Computational notebook: antibody Fv variants against a c-type cytochrome from Neptuniibacter

The target is a c-type cytochrome, a haem-carrying electron-transfer protein, from an unclassified Neptuniibacter; the sequence used may be one domain of it. The binder is an antibody Fv, with a heavy chain variable domain (HC) and a light chain variable domain (LC).

Target sequence: MKLKMKLPLLVLPLLLGEAVYADSQATYQQKCMACHDNGVAGAPKMTDRGAWTARLAERGIEGLYTSALKGRKAMPPKGACFDCSDEQIKRVVDFMVKGN

Starting Fv, HC then LC: VH: DVQLQESGPSLVKPSQTLSLTCSVTGDSITRGAWSWIRKFPGNRLEYMGYVLLSDITEYNPSLKSRISITRDTSKNQYYLDLNSVTTEDTATYYCANNDLEYWGQGTLVTVSA VL: DIVLTQSPATLSVTPGNSVSLSCRASQSVEKDLHWYQQKSHESPRLLIKFISELESGIPSRFSGSGSGTDFTLSINSVETEDFGMYFCQQDNWWLITFGGGTKLEIK

Structure prediction before any mutation:
């Protein structure tokens, strides 16, 4: 999909970007989707782009990272992903903020 | 309307396990998070923890491994187990929903020899 | 932990007078600050959510204000039914904490 066959030397940066995006998508699906697809316990839904835009405007990306890492309200620390690193969590937050 | 009601023993001996039940009506416990809170003599409130979907739990670190919160969705009930109690665990215990908007009436549990 | 410090611990007031109760957080809780009333032998009752949003059924003599770390619950023209304990509560973090409470009693 995002692989450019005509520019093989430039493919490495695109492939790395695709791998990071795919890793974040897989982590979301495995660890976060149960709450964030359906708005369980007040979780902002992935499909509610206004909720994410408002949260980003109010708290900034660092505020959202902090909430994901330490938990907030009914959201457990790291979304209960006990084996996720801080950097993995931040990448999933970036994925959720961007949408799609 | 959501209603919560605690039930269980009012007296527990030291070193035993304190076990309480919260019965929920008017909502399904599969939706949201469900909490336990206690109030000590002297009016100090302590949040104990919650249980969430897929039995995800978070517990107050002050209770460490002594606490367990579980649920039975077929009965629409959730439970508190507090192991190895001491007289310092004497308190009124409340169950509540995740926003702490709806509370049970509370049940006084005394830990005494 | 986010520590909520309430003052005063006890407030004696004659019915009809107005009072203000203070809650201070050890770090910003943004708007995630809520107020509860608890009368003897009753469960806590939510009065105000998100600093200033009055819960349904709560008399308009109750109001909340503040921001970040410094919050106030005001009761205009205290009535005899208002005596009891008042607690602030935060849920800006998953580990919910409560203030130590203010006892409102008849002077």
């Amino acid at each position: 999909m995002k692989l450019k066959m005509k520019l093989p030397l430039l493919v490495l940066p695109l492939l790395l970007g695709e791998a990071v995006y795919a890793d974040s998508q897989a982590t979301y699906q495995q660890k976060c989707m149960a709450c964030h697809d359906n708005g369980v316990a007040g979780a902002p839904k992935m499909t509610d782009r206004g909720a994410w835009t408002a949260r980003l405007a109010e708290r900034g990306i660092e505020g959202l990272y902090t909430s994901a890492l330490k938990g907030r309200k009914a959201m457990p620390p790291k979304g209960a992903c006990f084996d996720c690193s801080d950097e993995q969590i931040k990448r999933v937050v970036d994925f959720m903020v961007k949408g799609n | 309307d959501v209603q919560l009601q605690e039930s269980g023993p009012s007296l527990v001996k030291p070193s035993q396990t304190l076990s309480l039940t919260c019965s929920v009506t008017g909502d399904s416990i599969t939706r949201g998070a469900w909490s336990w809170i206690r109030k000590f003599p002297g009016n100090r409130l302590e949040y104990m923890g919650y249980v969430l979907l897929s039995d995800i739990t978070e517990y107050n670190p002050s209770l460490k491994s002594r606490i367990s919160i579980t649920r039975d969705t077929s009965k629409n009930q959730y439970y508190l187990d507090l192991n190895s109690v001491t007289t310092e665990d004497t308190a009124t215990y409340y169950c509540a929903n995740n926003d702490l908007e709806y509370w049970g009436q509370g049940t006084l549990v005394t830990v005494s020899a | 932990d986010i520590v909520l410090t309430q003052s005063p611990a006890t407030l004696s007031v004659t019915p009809g007078n107005s009072v203000s109760l203070s809650c201070r957080a050890s770090q910003s809780v943004e708007k995630d600050l809520h107020w509860y009333q608890q009368k003897s032998h009753e469960s806590p009752r939510l009065l105000i959510k998100f600093i200033s949003e009055l819960e349904s059924g709560i008399p308009s003599r109750f109001s909340g204000s503040g921001s970040g770390t410094d919050f106030t619950l005001s009761i205009n023209s205290v009535e005899t039914e208002d005596f009891g304990m008042y607690f602030c509560q935060q849920d800006n973090w998953w580990l919910i904490t409560f203030g130590g409470g203010t006892k409102l009693e008849i002077k």

Residues are numbered sequentially along each chain as shown, not by an antibody scheme. Nothing here has been measured at the bench: structures, contacts and effects on binding are all computed.

The site on the target combines helix residues (Ala34, Cys35, Glu58, Arg59, Gly63, Thr66, Lys70) with loop residues (Val40, Ala41, Gly71 to Pro77, Ala80). It is strongly basic around Arg59, Lys70, Arg72 and Lys73, and small and nonpolar around Ala74, Pro76, Pro77 and Ala80. In the starting model, HC covers the nonpolar part: Tyr50 reaches target Ala74, Leu53 lies against target Ala34, Cys35 and Val40, and Ile56 and Glu58 sit over the prolines. LC faces the basic part, with Glu30, Asp32 and Asp91 forming salt bridges and Trp93 and Trp94 covering target Lys70, Gly71 and Pro77.

Each mutant is built from the reference, the highest-ranked design so far. The starting Fv is the first reference.

Mutant 1. Two replacements are made together: HC G32R in CDR-H1 and LC D32N in CDR-L1. HC Gly32 makes only slight contact with target Val40 and Ala41, while LC Asp32 forms salt bridges with target Arg72 and Lys73. The pair is predicted to be tolerated, with no real change in rank, and the reference stays as it is. HC Arg32 gains nothing over glycine, and LC Asn32 keeps a hydrogen bond to target Lys73 in place of the salt bridges. Asparagine is polar but uncharged, so it probably recovers only part of the aspartate's role; small new HC contacts with target Cys35 and Ala41 may make up the rest.

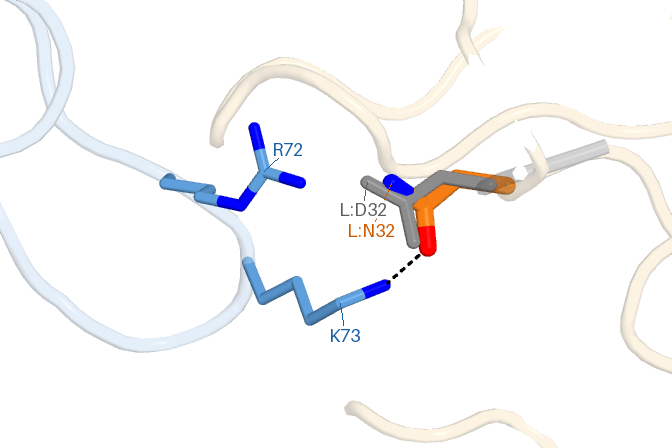
Close-up of LC D32N beside target Arg72 and Lys73, with the old side chain gray, the new one orange and the target residues blue. These views use one predicted model apiece and draw its polar contacts as dashes; the text goes by what most predictions agree on, which may be fewer bonds.

Mutant 2. The replacement is HC N98D, in CDR-H3. Asn98 lies near target Ala74 and touches it only lightly. This mutant is computed to be unfavorable and ranks lower, so it is dropped. The model does not place Asp98 reliably, and the contacts offer no explanation for the loss.

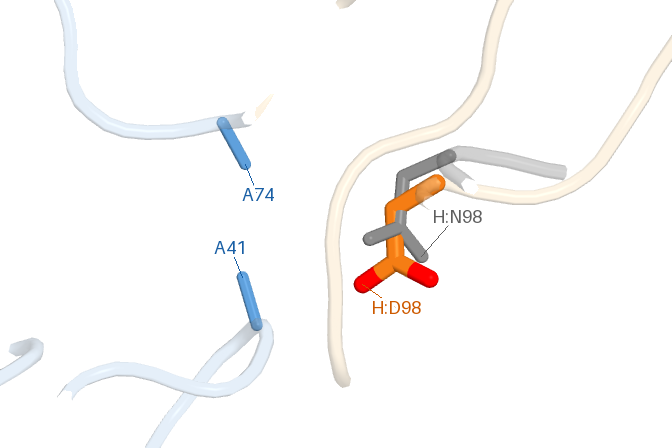
Close-up of HC N98D near target Ala41 and Ala74.

Mutant 3. HC Y50P in CDR-H2 is combined with HC N98S in CDR-H3. Tyr50 rests against target Ala74 and its side chain hydrogen-bonds to that residue's backbone; Asn98 touches the same alanine lightly. The combination is predicted to be highly damaging, and the reference is kept. Neither new residue has a dependable position in the model. Proline has neither an aromatic ring nor a hydroxyl, so loss of the tyrosine's contacts is a likely contributor, though the two replacements cannot be separated.

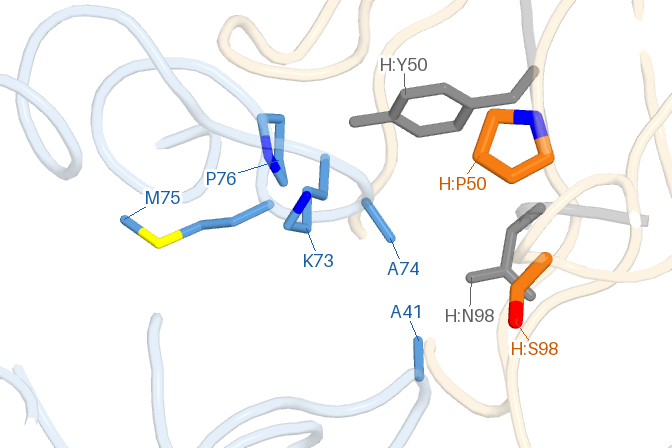
Close-up of HC Y50P and N98S with target Ala41, Lys73, Ala74, Met75 and Pro76.

Mutant 4. LC W93Y is a single replacement in CDR-L3. Trp93 lies against target Lys70 and its side chain hydrogen-bonds to the lysine's backbone. The change is computed to be favorable, and W93Y enters the reference. Tyr93 still covers target Lys70 but gives up the hydrogen bond. Elsewhere, backbone hydrogen bonds appear from HC Arg31 to target Ala41 and from LC Asp91 to target Lys73. A smaller aromatic side chain may let the neighboring loops settle closer.

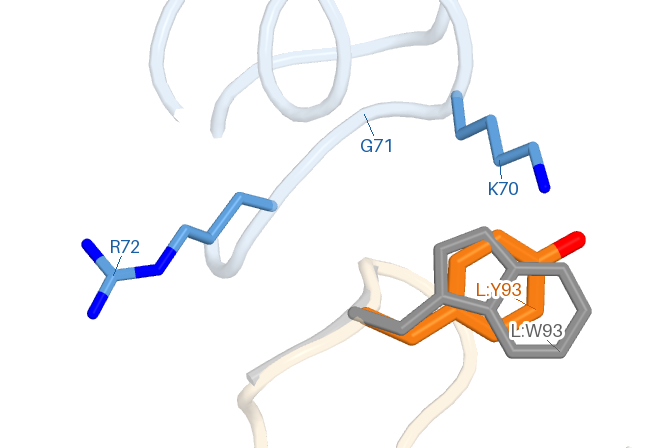
Close-up of LC W93Y with target Lys70, Gly71 and Arg72.

Mutant 5. In CDR-H1, HC R31D replaces a residue whose backbone pairs with the backbone of target Ala41. It ranks higher than the reference and is carried forward. Asp31 keeps the backbone hydrogen bond and also lies against target Val40. Since the site is rich in arginine and lysine, removing a positive charge here is probably what helps.

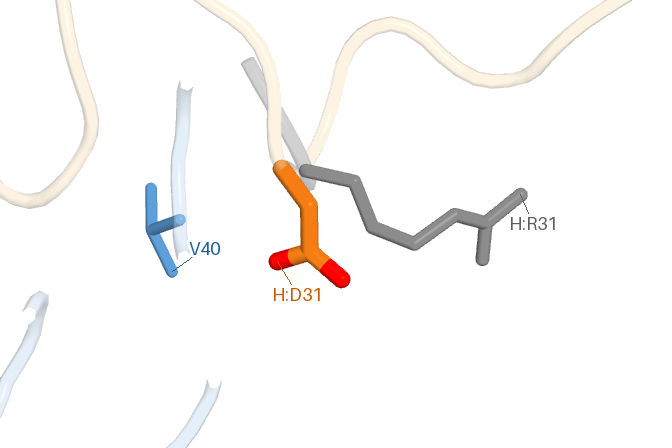
Close-up of HC R31D beside target Val40.

Mutant 6. LC W94S is tried in CDR-L3. Trp94 covers target Gly71 and Pro77. The replacement is predicted to be harmful, and tryptophan is retained. Ser94 makes only glancing contacts with target residues 70 to 73 and Met75, even though LC Glu30 regains a salt bridge with target Arg72. Serine is probably too small to replace the tryptophan's broad nonpolar surface.

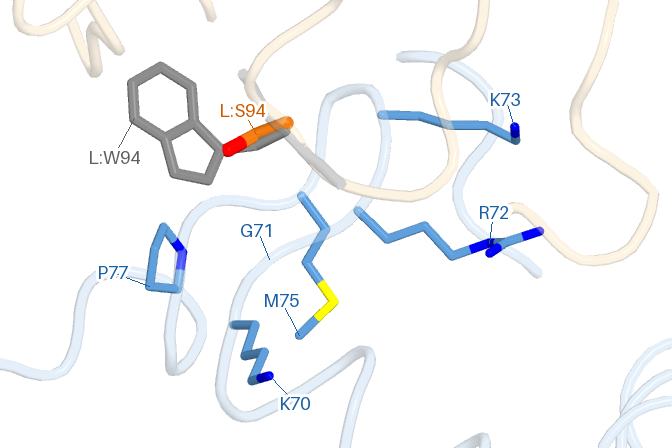
Close-up of LC W94S with target Lys70, Gly71, Arg72, Lys73, Met75 and Pro77.

Mutant 7. LC E30Y changes CDR-L1, where Glu30 holds a salt bridge with target Arg59. This is predicted to be advantageous, and E30Y joins the reference. Tyr30 lies against target Glu58 and Arg59. Around it, LC Asp32 gains a salt bridge with target Arg59, LC Asn92 hydrogen-bonds to the same arginine, and LC Asp91 pairs backbone to backbone with target Lys73. Tyrosine offers an aromatic surface without placing a negative charge near target Glu58, which plausibly suits this corner better.

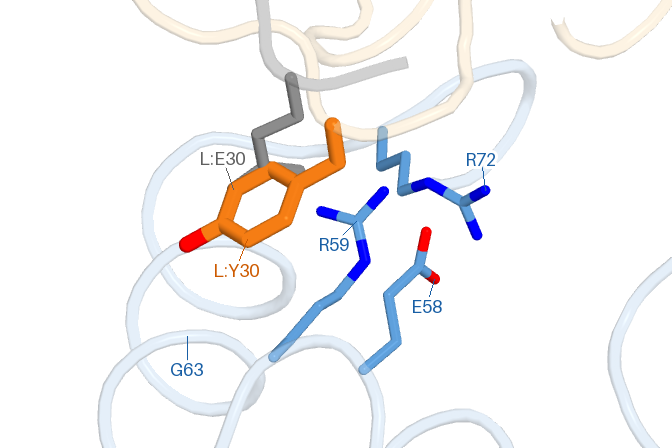
Close-up of LC E30Y with target Glu58, Arg59, Gly63 and Arg72.

Mutant 8. LC W94S is tested again, now beside Tyr30. As before, Trp94 covers target Gly71 and Pro77. The mutant ranks far lower, a larger loss than in the earlier background, and is not kept. This time Ser94 is well engaged: its side chain hydrogen-bonds to the backbone of target Lys70, and it pairs backbone to backbone with target Gly71 while resting against it. Contact with target Pro77 is gone, so polar bonds apparently do not repay the lost aromatic surface.

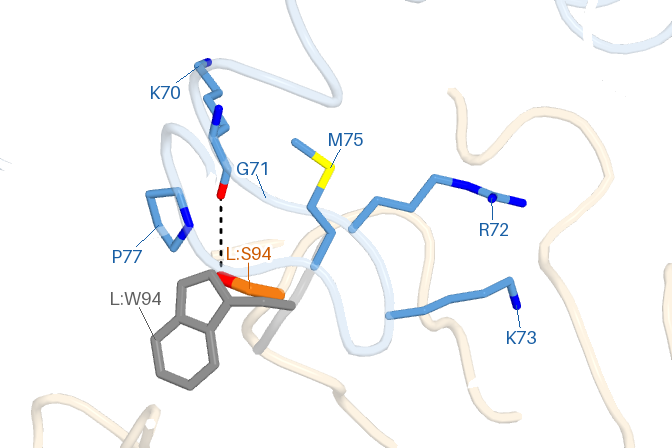
Close-up of LC W94S in the background containing LC Tyr30, with target Lys70 to Lys73, Met75 and Pro77.

Mutant 9. HC Y50W and LC Y93S are introduced together. HC Tyr50 contacts target Ala74 and hydrogen-bonds to its backbone; LC Tyr93 covers target Lys70. The pair is computed to be unfavorable, and the reference is unchanged. HC Trp50 spreads over target Ala74 and Pro76 but loses the hydrogen bond, while LC Ser93 only grazes target Gly71, Arg72 and Lys73. Either loss could matter, and this mutant does not tell them apart.

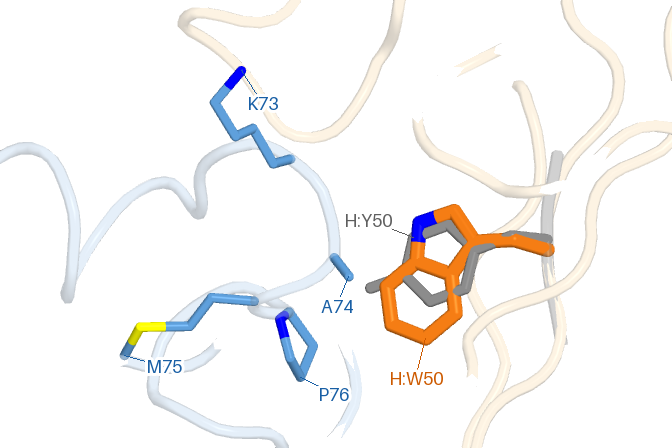
Close-up of HC Y50W with target Lys73, Ala74, Met75 and Pro76.

Mutant 10. LC I96A shortens a CDR-L3 side chain that has no lasting contact with the target. It is predicted to be severely damaging, so isoleucine stays. Ala96 does not touch the target either. LC Tyr93 gains contact with target Thr66, and HC Ile56 loses target Pro76. The direct contacts do not account for so large a drop; Ile96 may support the binding loops from within through its nonpolar bulk.

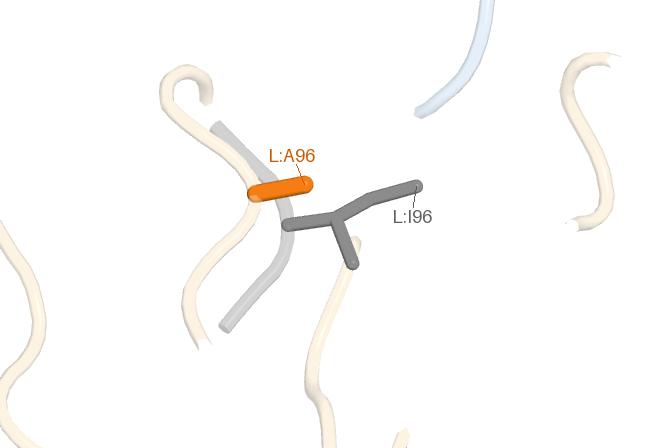
Close-up of LC I96A, with no target residue close enough to be drawn.

Mutant 11. Two CDR-H2 replacements, HC Y50T and HC I56V, are made at once. Tyr50 holds target Ala74 as described, and Ile56 lies over target Pro76 and Ala80. Together they are computed to be strongly unfavorable, and neither is adopted. Thr50 has no lasting contact with the target and Val56 only brushes the two residues that Ile56 covers. HC Asn98 moves onto target Ala74, while HC Glu58 loses target Pro77. Both new side chains are smaller, which probably leaves the nonpolar patch poorly covered; their shares remain unknown.

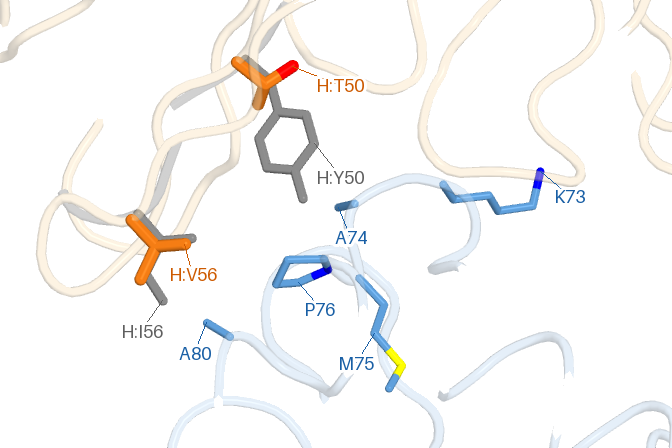
Close-up of HC Y50T and I56V with target Lys73, Ala74, Met75, Pro76 and Ala80.

Mutant 12. HC T57R in CDR-H2 is paired with LC F50S in CDR-L2. Thr57 has no lasting contact with the target, whereas Phe50 lies against target Lys73. The mutant ranks higher, and both replacements pass into the reference. Neither Arg57 nor Ser50 makes a lasting contact, and HC Leu53 lets go of target Cys35 and Val40. The gain comes with fewer contacts, so they do not explain it, and neither replacement can be credited alone.

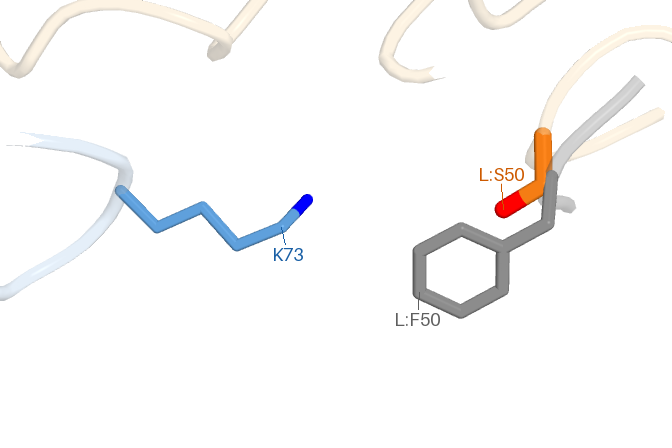
Close-up of LC F50S beside target Lys73.

Mutant 13. HC D31F revisits CDR-H1. Asp31 lies against target Val40 and pairs backbone to backbone with target Ala41. The replacement is predicted to be harmless but brings no gain, so aspartate remains. Phe31 still covers target Val40, but the backbone hydrogen bond disappears and HC Ile56 loses target Ala80. Phenylalanine's nonpolar surface suits valine and may offset those losses.

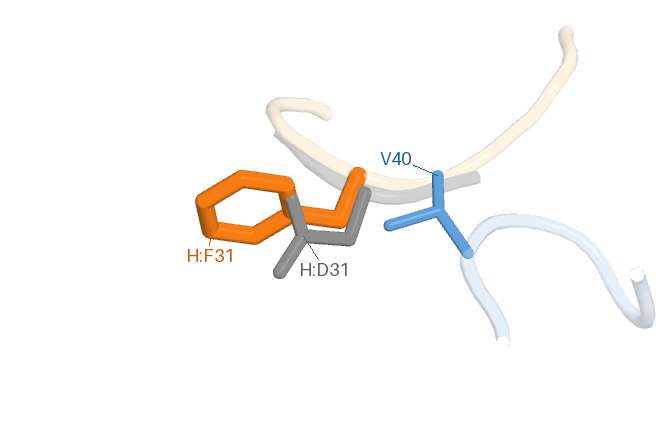
Close-up of HC D31F beside target Val40.

Mutant 14. LC D32Y and LC W94N are combined. Asp32 forms salt bridges with target Arg59, Arg72 and Lys73; Trp94 covers target Gly71 and Pro77. The result is predicted to be heavily damaging, and the reference holds. The model gives no reliable position for either new residue. The pair removes both a negative charge facing three basic residues and a large aromatic surface, a plausible cause that cannot be divided between them.

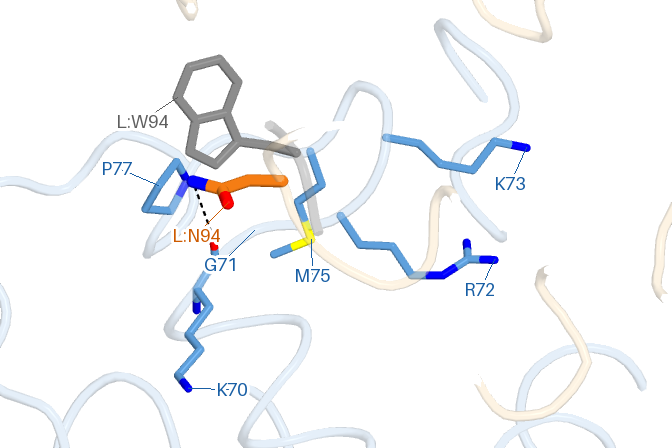
Close-up of LC W94N with target Lys70 to Lys73, Met75 and Pro77.

Mutant 15. HC Y50R is joined by LC Y30E, which restores the starting residue at that position. HC Tyr50 binds target Ala74 through contact and a hydrogen bond; LC Tyr30 lies against target Glu58 and Arg59. This mutant ranks far lower and is set aside. HC Arg50 stays against target Ala74 and hydrogen-bonds to the backbone of target Lys73, and LC Glu30 forms salt bridges with target Arg59 and Arg72. HC Leu53 regains target Ala34, Cys35 and Val40, but HC Ile56 loses target Pro76 and Ala80, and HC Glu58 loses target Pro77. Added positive charge beside a basic site may contribute, though the two replacements are not separated.

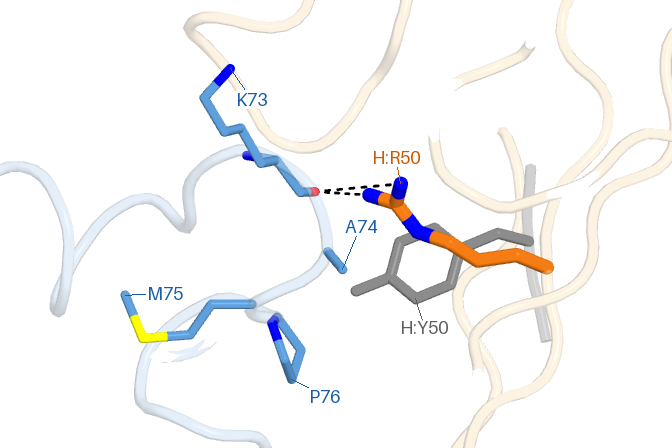
Close-up of HC Y50R with target Lys73, Ala74, Met75 and Pro76.

The highest-ranked design overall is therefore the reference set by mutant 12. It carries HC R31D and T57R with LC E30Y, F50S and W93Y, and is predicted to be far more favorable than the starting Fv.

Final Fv, HC then LC: VH: DVQLQESGPSLVKPSQTLSLTCSVTGDSITDGAWSWIRKFPGNRLEYMGYVLLSDIREYNPSLKSRISITRDTSKNQYYLDLNSVTTEDTATYYCANNDLEYWGQGTLVTVSA VL: DIVLTQSPATLSVTPGNSVSLSCRASQSVYKDLHWYQQKSHESPRLLIKSISELESGIPSRFSGSGSGTDFTLSINSVETEDFGMYFCQQDNYWLITFGGGTKLEIK

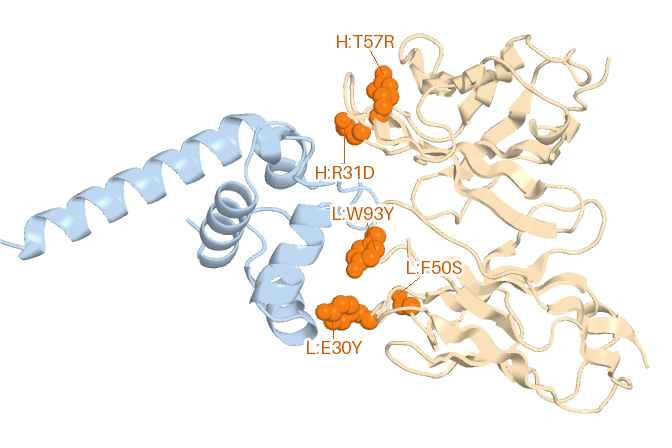
The whole final complex, with the target pale blue, the binder pale orange and the side chains that differ from the start shown as orange spheres.

What this target wants from a binder. The predictions favor nonpolar and aromatic cover over the alanine and proline patch, with negative charge facing the basic residues. LC Trp94 is the clearest case: serine alone fails twice, so a large aromatic is favored against target Gly71 and Pro77. At HC 50, tyrosine outranks every mutant carrying proline, tryptophan, threonine or arginine, but each came with a second replacement, so its importance is likely rather than isolated. HC Ile56 appears useful over target Pro76 and Ala80, with the same caution.

At LC 93, tyrosine is favored over tryptophan; serine there was seen only in a losing pair. At LC 30, tyrosine is favored over glutamate, even though glutamate can form salt bridges. LC Asp32 and Asp91 supply the negative charge for target Arg59, Arg72 and Lys73; asparagine at LC 32 was tolerated in an early pair, and Asp91 was never varied. At HC 31, aspartate and phenylalanine rank alike, and aspartate outranks arginine, so positive charge is best avoided there. LC Ile96 is worth keeping although it does not touch the target, and HC N98D is disfavored. The benefit of HC T57R with LC F50S belongs, for now, to the pair.